# A nanobody against a DUF1883 domain-containing protein

The nanobody covers a stretch of strand and loop on its target, a DUF1883 domain-containing protein from Pseudomonadota. This surface offers exposed backbone, aromatic and charged side chains, and a neighbouring glycine-rich loop.

Target sequence: MKFLHTREHLEEGDVVVVQCSHQCNVRLTTDTNFSRFKQGGRHEYFGGFYKMLPARIAAPSTGYWNITIDIGGGSATITHSINIIRNS

Starting nanobody: QVQLVESGGGLVQPGGSLRLSCAASGFNFRDTRFNWVRQPPGKGLEWVSGIGPDGDFEVYADSVEGRFTIIRDNDKKMVYLQMTSLKTEDTAVYYCAKDKIGDGRFWGDEYDHEGQGTQVTVSS

Predicted starting complex, target first:
């Protein structure tokens, strides 16, 4: 499956804001679970499918999080932005 | 409770056609993205096609593009897979799967399925 990916350090209270040209899945995963996701295996994730955009996802905990965006299988050109509202 | 019930499979010869159906209940059908996935004998799940809530965004695996058409009917809460020009390599159990609605914490794979699937066998 094709997906867009960035890895970010987040602190508890940060909010990940995802804009996308298409309704999409947005997932936040730990490194371990991102590895499982890449292999097509079962994994824990936060987020899901967003019909309404932007998607807004609170950081589950302080640490590195993998932010992925996908539209399911297949290939389509999508545009996106990821902004993080920091809880300073 | 979420239910996805697949039907319409069968035995066909190469070059034949079938239409698979997926009846859905127990969740907000209109807001949900659906996928068809398949499991060939002795192999893992393989993504086939997906369709968005509005029906405008249909996508297909390269191996089926031009031969299969995904269709949704929001009024009947049905998803279909129209298959034509079937090949022996299309032999599989076909499952209907839905994406999980956002703002959740989930455990699963990218194409969790709920039903028992429907068998398609393409053989001369």
């Amino acid at each position: 499956m094709k997906f867009l990916h960035t890895r970010e350090h987040l602190e508890e209270g940060d909010v990940v804001v995802v804009q996308c040209s298409h309704q999409c899945n947005v997932r936040l995963t730990t490194d371990t679970n991102f590895s499982r996701f890449k292999q097509g295996g079962r994994h824990e994730y936060f987020g899901g499918f967003y019909k309404m955009l932007p998607a807004r996802i609170a950081a589950p905990s302080t640490g590195y999080w993998n932010i992925t965006i996908d539209i399911g299988g297949g290939s389509a050109t999508i545009t996106h932005s990821i902004n993080i509202i920091r809880n300073s | 409770q979420v239910q996805l019930v697949e039907s319409g499979g069968g035995l066909v010869q190469p070059g034949g056609s079938l239409r698979l159906s997926c009846a859905a209940s127990g969740f907000n059908f209109r807001d949900t993205r659906f996928n068809w996935v398949r499991q060939p004998p002795g192999k893992g799940l393989e993504w086939v096609s997906g369709i968005g809530p509005d029906g405008d965004f249909e996508v297909y695996a390269d191996s089926v593009e031009g031969r299969f058409t995904i269709i949704r009917d929001n009024d009947k809460k049905m998803v279909y897979l129209q298959m034509t020009s079937l090949k022996t390599e299309d032999t599989a159990v076909y499952y209907c799967a839905k994406d999980k609605i956002g703002d959740g914490r989930f455990w699963g794979d990218e194409y969790d399925h709920e039903g028992q699937g429907t068998q398609v066998t393409v053989s001369s």

Every verdict on binding here comes from a prediction, and the structures too are computed rather than measured. Residues are numbered sequentially along each chain, not by an antibody scheme. Each mutant is made from and compared with the parent sequence, meaning the best design so far. CDR1, CDR2 and CDR3 are the nanobody's variable loops.

1. What happens on changing CDR3 tyrosine 111 to aspartate? The mutant comes out far behind in the prediction. Tyr111 hydrogen-bonds to the backbone of target Gly73, whereas with aspartate the nanobody cannot be placed reliably. A short, charged side chain is probably a poor replacement for a large ring beside this loop.

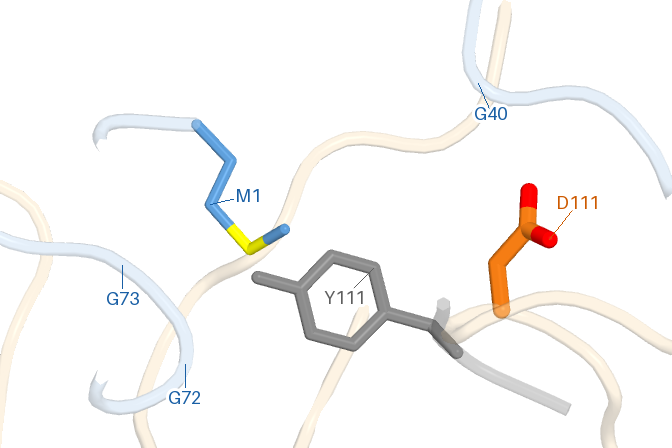
Tyrosine 111 to aspartate, with the old side chain in gray, the new one in orange, and target Met1, Gly40, Gly72 and Gly73 in blue. Dashes in these pictures mark polar contacts in a single prediction; the discussion ignores those that don't recur across predictions.

2. Does a charge reversal in CDR3, lysine 100 to glutamate, make a difference? It is expected to enhance affinity, and Glu100 enters the parent sequence. Both residues pair backbone to backbone with target Phe49, so the direct contact does not explain the gain.

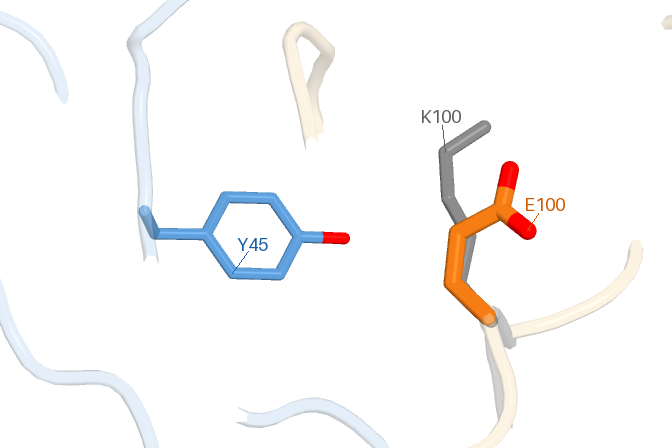
Lysine 100 to glutamate, shown with target Tyr45.

3. How does aspartate 103 to valine fare, further along CDR3? By the model, this mutant is much less likely to bind. Asp103 rests against target Tyr50, and with valine no convincing complex forms. The loop may need a polar group here, or may accommodate a branch near its backbone poorly.

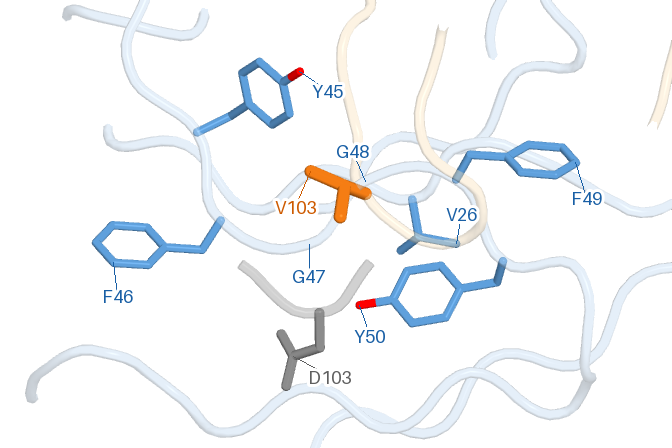
Aspartate 103 to valine, overlaid on the parent's pose, with target residues including Gly47, Phe49 and Tyr50.

4. What about the next position, with glycine 104 to isoleucine? The modelled interface deteriorates sharply. Gly104 makes a backbone hydrogen bond with target Gly47, while the mutant's placement is uncertain. Glycine permits close approaches and unusual backbone angles, either of which isoleucine could prevent.

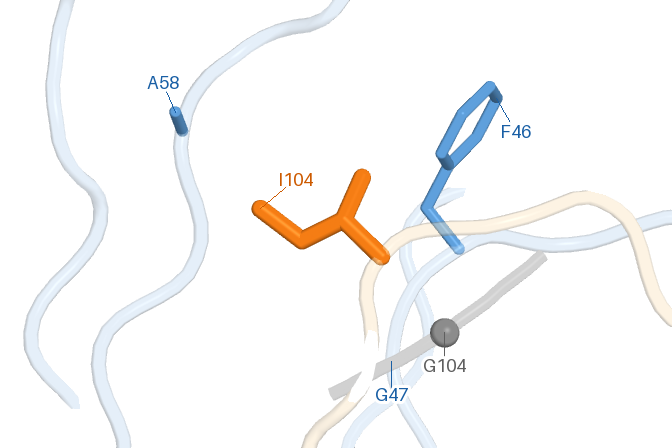
Glycine 104 to isoleucine, with target Phe46, Gly47 and Ala58.

5. What follows from pairing arginine 33 to glutamine in CDR1 with tryptophan 107 to glycine in CDR3? Together they are expected to reduce affinity greatly. Arg33 lies against target Phe49 and hydrogen-bonds to the backbone of target Ile71, while Trp107 covers target Arg42, His43 and Glu44. The mutant has no dependable binding arrangement. Losing the broad indole ring looks costly, but either substitution could be responsible.

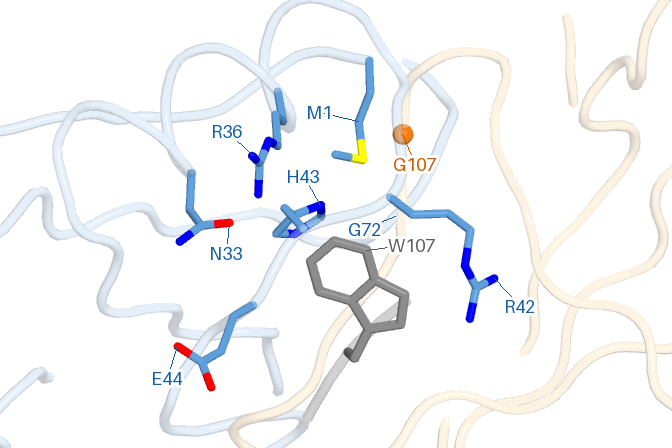
Tryptophan 107 to glycine, overlaid on the parent's pose, with target residues including Arg42, His43 and Glu44.

6. What if adjacent CDR3 acids turn hydrophobic, through aspartate 109 to leucine and glutamate 110 to phenylalanine? The prediction puts this mutant far behind. In the parent sequence, Asp109 touches target Arg42 and Glu110 touches target Met1, but the new residues cannot be located with confidence. Lost charge or added bulk at either position might be the cause.

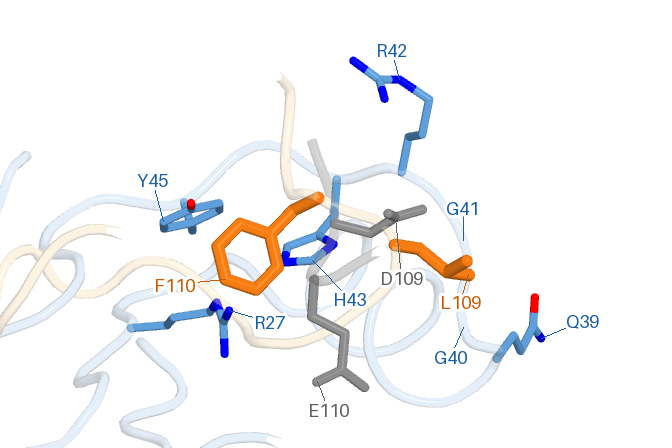
Aspartate 109 to leucine and glutamate 110 to phenylalanine, overlaid on the parent's pose, with target residues including Arg27, Arg42 and His43.

7. Does the shape of a CDR3 side chain matter, as in phenylalanine 106 to isoleucine? Binding becomes much less likely, by the model. Phe106 both pairs with the backbone of target Tyr45 and packs against that residue, whereas the mutant finds no clear fit. Hydrophobicity alone seems insufficient, and the flat ring may help seat the loop.

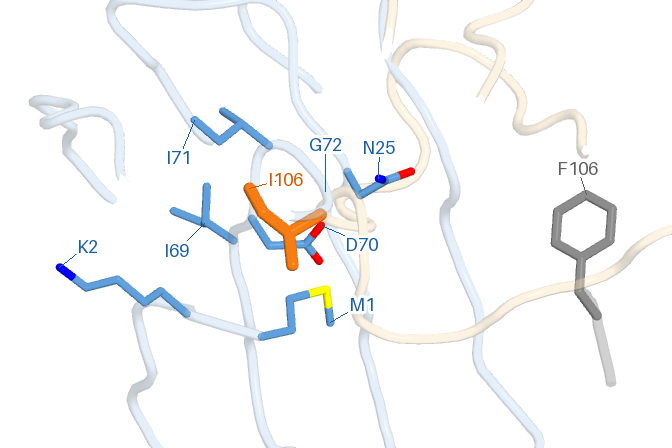
Phenylalanine 106 to isoleucine, overlaid on the parent's pose, with target residues including Asn25, Ile71 and Gly72.

8. How does CDR3 respond to a smaller side chain, aspartate 103 to alanine? Predicted affinity falls steeply. Where Asp103 meets target Tyr50 in the parent sequence, the mutant gives no trustworthy arrangement. Since alanine and valine both fare badly, loss of the carboxylate is a likelier explanation than branching.

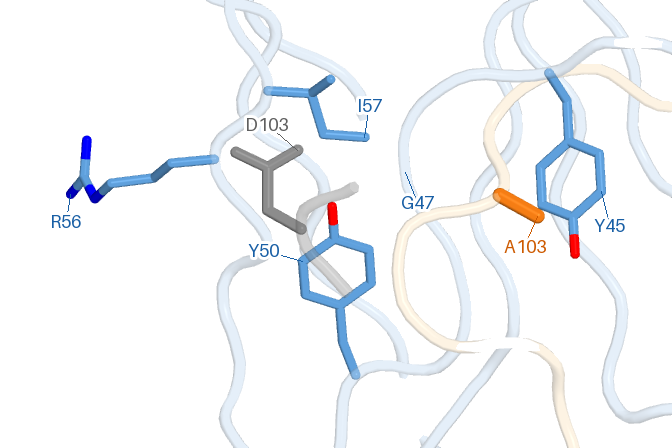
Aspartate 103 to alanine, overlaid on the parent's pose, with target residues including Gly47, Tyr50 and Arg56.

9. What comes of aspartate 31 to tyrosine in CDR1, together with aspartate 109 to lysine in CDR3? The modelled interface deteriorates severely. Asp31 forms a salt bridge with target Lys51 and Asp109 sits against target Arg42, while the mutant has no well-defined position. Both substitutions remove an acid beside a basic target residue, and lysine may add repulsion, but their effects cannot be separated.

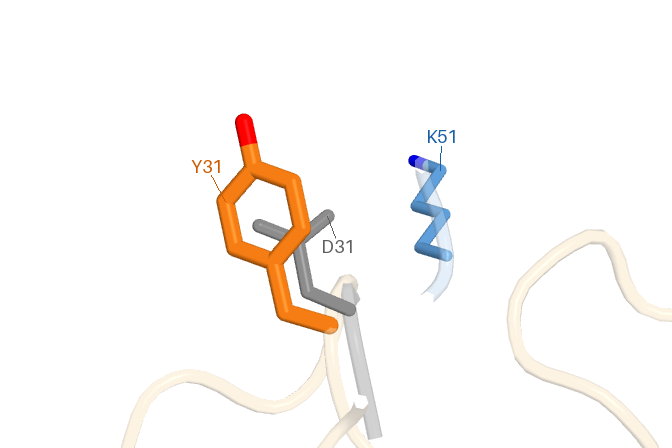
Aspartate 31 to tyrosine, overlaid on the parent's pose, with target Lys51.

10. In CDR2, what is the effect of aspartate 54 to glycine? It is expected to reduce affinity markedly. Asp54 forms a salt bridge with target Lys51, whereas Gly54 makes no persistent contact, and binder Phe57 also loses touch with target Ile71. The missing charge may contribute, as may a more flexible loop.

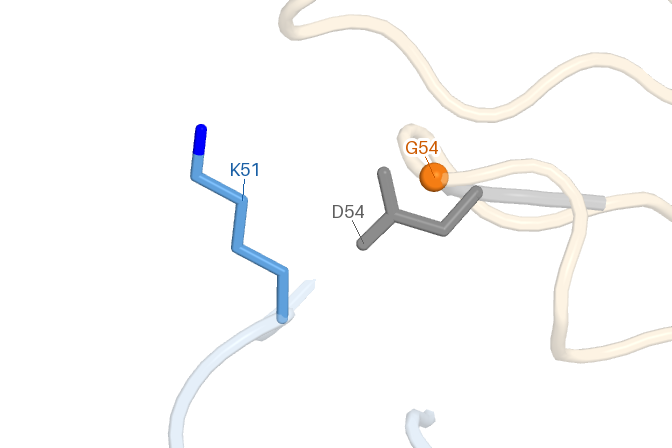
Aspartate 54 to glycine, shown with target Lys51.

11. How do glycine 52 to aspartate in CDR2 and glutamate 110 to valine in CDR3 fare together? The modelled interface improves, and both join the parent sequence. Gly52 has no lasting contact, while Asp52 just grazes target Gln23 and Phe49. Val110 keeps glutamate's contact with target Met1 and adds target Phe37. A compact nonpolar side chain plausibly suits that patch, although neither substitution is tested alone.

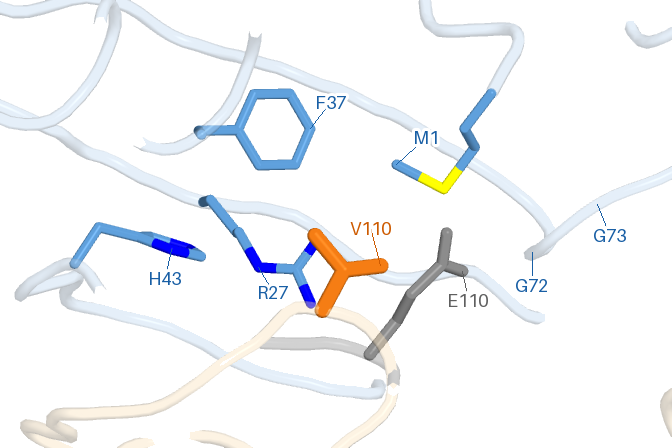
Glutamate 110 to valine, with target residues including Met1, Arg27 and Phe37.

12. What does removing a CDR1 side chain do, with arginine 30 to glycine? This mutant comes out ahead in the prediction and becomes the parent sequence. Arg30 only brushes target Lys51, whereas Gly30 hydrogen-bonds to it through its own backbone. Binder Pro53 gains contact with target Gln23, while binder Asp31 loses its packing against Lys51 and binder Asp54 its salt bridge. Removing a nearby positive charge may let the target's lysine settle differently.

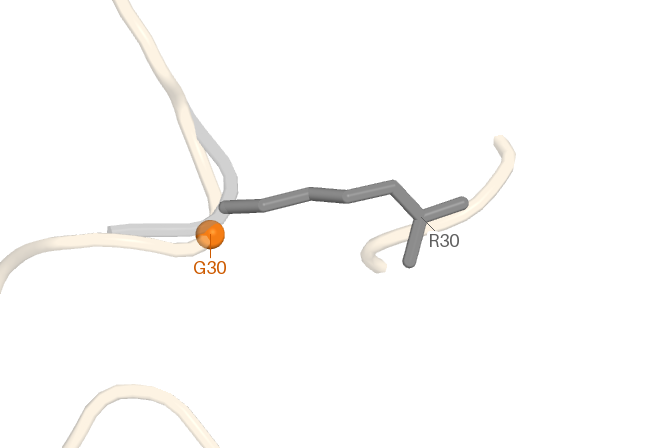
Arginine 30 to glycine, with no target residue close enough to be drawn.

13. What happens with an aromatic ring in CDR3, glycine 104 to phenylalanine? The model makes binding far less likely. The parent's backbone bond to target Gly47 gives way to an uncertain complex. Taken with the isoleucine result, this suggests a need for glycine's small size or backbone freedom.

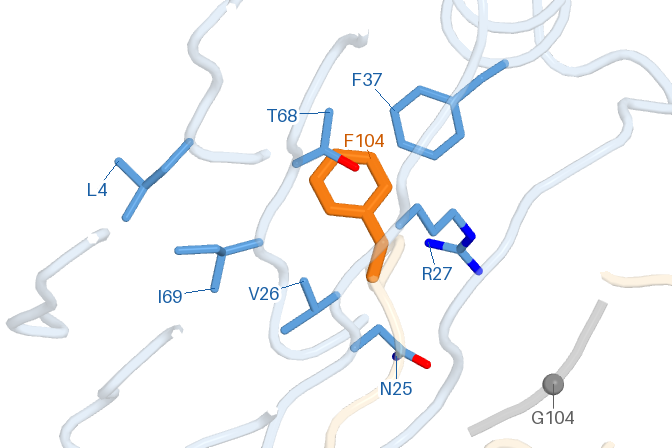
Glycine 104 to phenylalanine, overlaid on the parent's pose, with target residues including Asn25, Arg27 and Phe37.

14. Where do aspartate 31 to asparagine in CDR1 and valine 59 to tyrosine at the end of CDR2 leave the design? It stays about level in the prediction, and neither is kept. Asn31 gives up the salt bridge to target Lys51, only skimming it and target Phe49. Tyr59 retains valine's contact with target Gly74 and reaches target Ile71, which binder Phe57 no longer touches. Gains and losses may cancel, or each may be small.

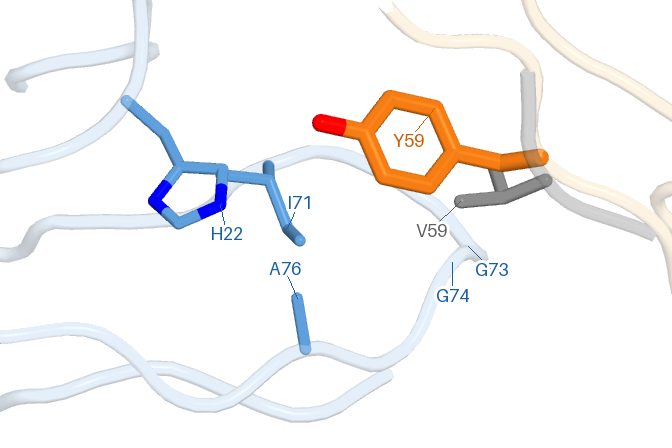
Valine 59 to tyrosine, with target His22, Ile71, Gly73, Gly74 and Ala76.

15. What results from tyrosine 111 to glycine in CDR3? Affinity is expected to drop sharply. The hydrogen bond to target Gly73 disappears with no stable contact in its place, and binder Pro53 parts from target Gln23. Both replacements at 111 remove the ring, whose bulk may support the loop.

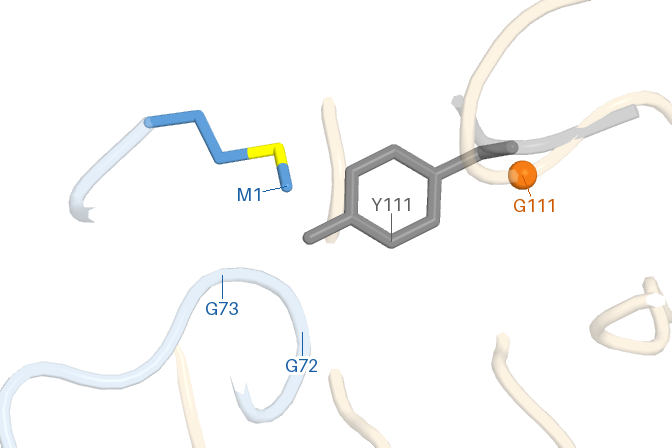
Tyrosine 111 to glycine, with target Met1, Gly72 and Gly73.

16. And what about removing a CDR2 ring, with phenylalanine 57 to valine? Predicted affinity is essentially unchanged, and the parent sequence keeps Phe57. Its ring lies against target His22, Ile71 and Ala76, while valine holds no consistent contact. That packing apparently adds little, a reminder that a visible contact need not be an important one.

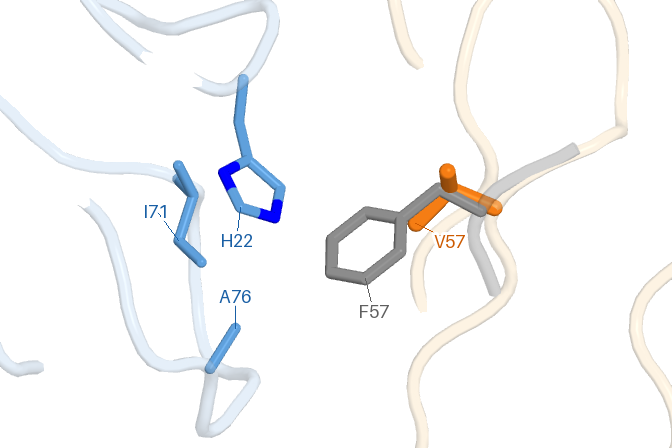
Phenylalanine 57 to valine, with target His22, Ile71 and Ala76.

17. How does CDR3 take aspartate 99 to leucine with aspartate 109 to asparagine? The mutant is about as likely to bind, by the model, and is not carried forward. Leu99 trades a hydrogen bond to target Asn25 for packing, keeps target Phe49 and adds target Gly72. Asn109 moves a hydrogen bond from the target's Arg42 backbone to its Gly40 backbone, and touches its Gly41 and Arg42. Binder Asn35 gains a bond to the backbone of target Gly72, perhaps offsetting the one binder Tyr111 loses to target Gly73.

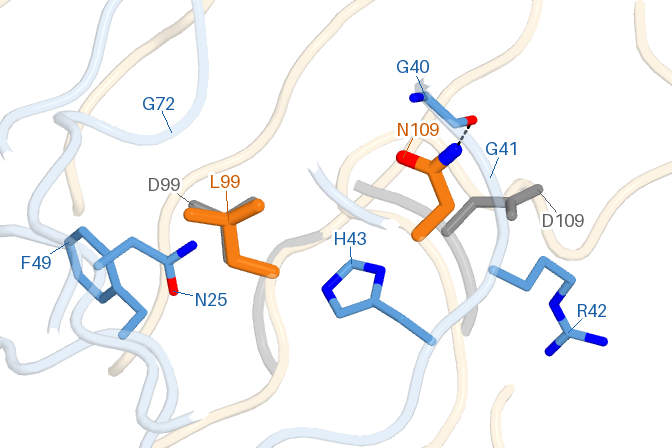
Aspartate 99 to leucine and aspartate 109 to asparagine, with target residues including Asn25, Gly40, Arg42 and Phe49.

The best design in the series is mutant 12, far ahead of the start in the prediction. It carries arginine 30 to glycine, glycine 52 to aspartate, lysine 100 to glutamate and glutamate 110 to valine.

Its sequence: QVQLVESGGGLVQPGGSLRLSCAASGFNFGDTRFNWVRQPPGKGLEWVSGIDPDGDFEVYADSVEGRFTIIRDNDKKMVYLQMTSLKTEDTAVYYCAKDEIGDGRFWGDVYDHEGQGTQVTVSS

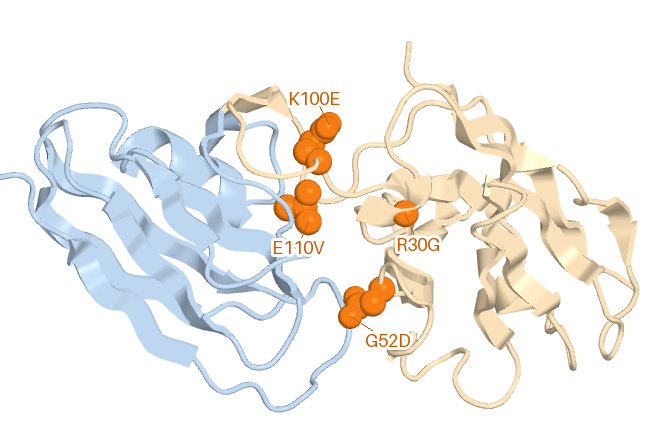
The whole final complex, with the target in pale blue, the binder in pale orange and side chains that differ from the start as orange spheres.

For this target, the predictions favor a CDR3 that pairs with exposed backbone: binder Glu100 and Gly102 with target Phe49, Gly104 with target Gly47, Phe106 with target Tyr45, and Gly108 with target His43. Single substitutions support keeping aspartate at binder positions 54 and 103, glycine at 104 and aromatic rings at 106 and 111, though Tyr111's hydrogen bond itself appears replaceable. They also favor glycine at 30 and glutamate at 100 over the original basic residues.

Evidence for binder Arg33, Asp52, Trp107 and the compact, nonpolar Val110 comes only from paired substitutions. Position 57 tolerates valine, and positions 31, 59, 99 and 109 accept some changes in combination. The predictions weigh against bulk at 104, nonpolar replacements at 103, glycine at 54, removing the rings at 106 or 111, and combining tyrosine at 31 with lysine at 109 or leucine at 109 with phenylalanine at 110.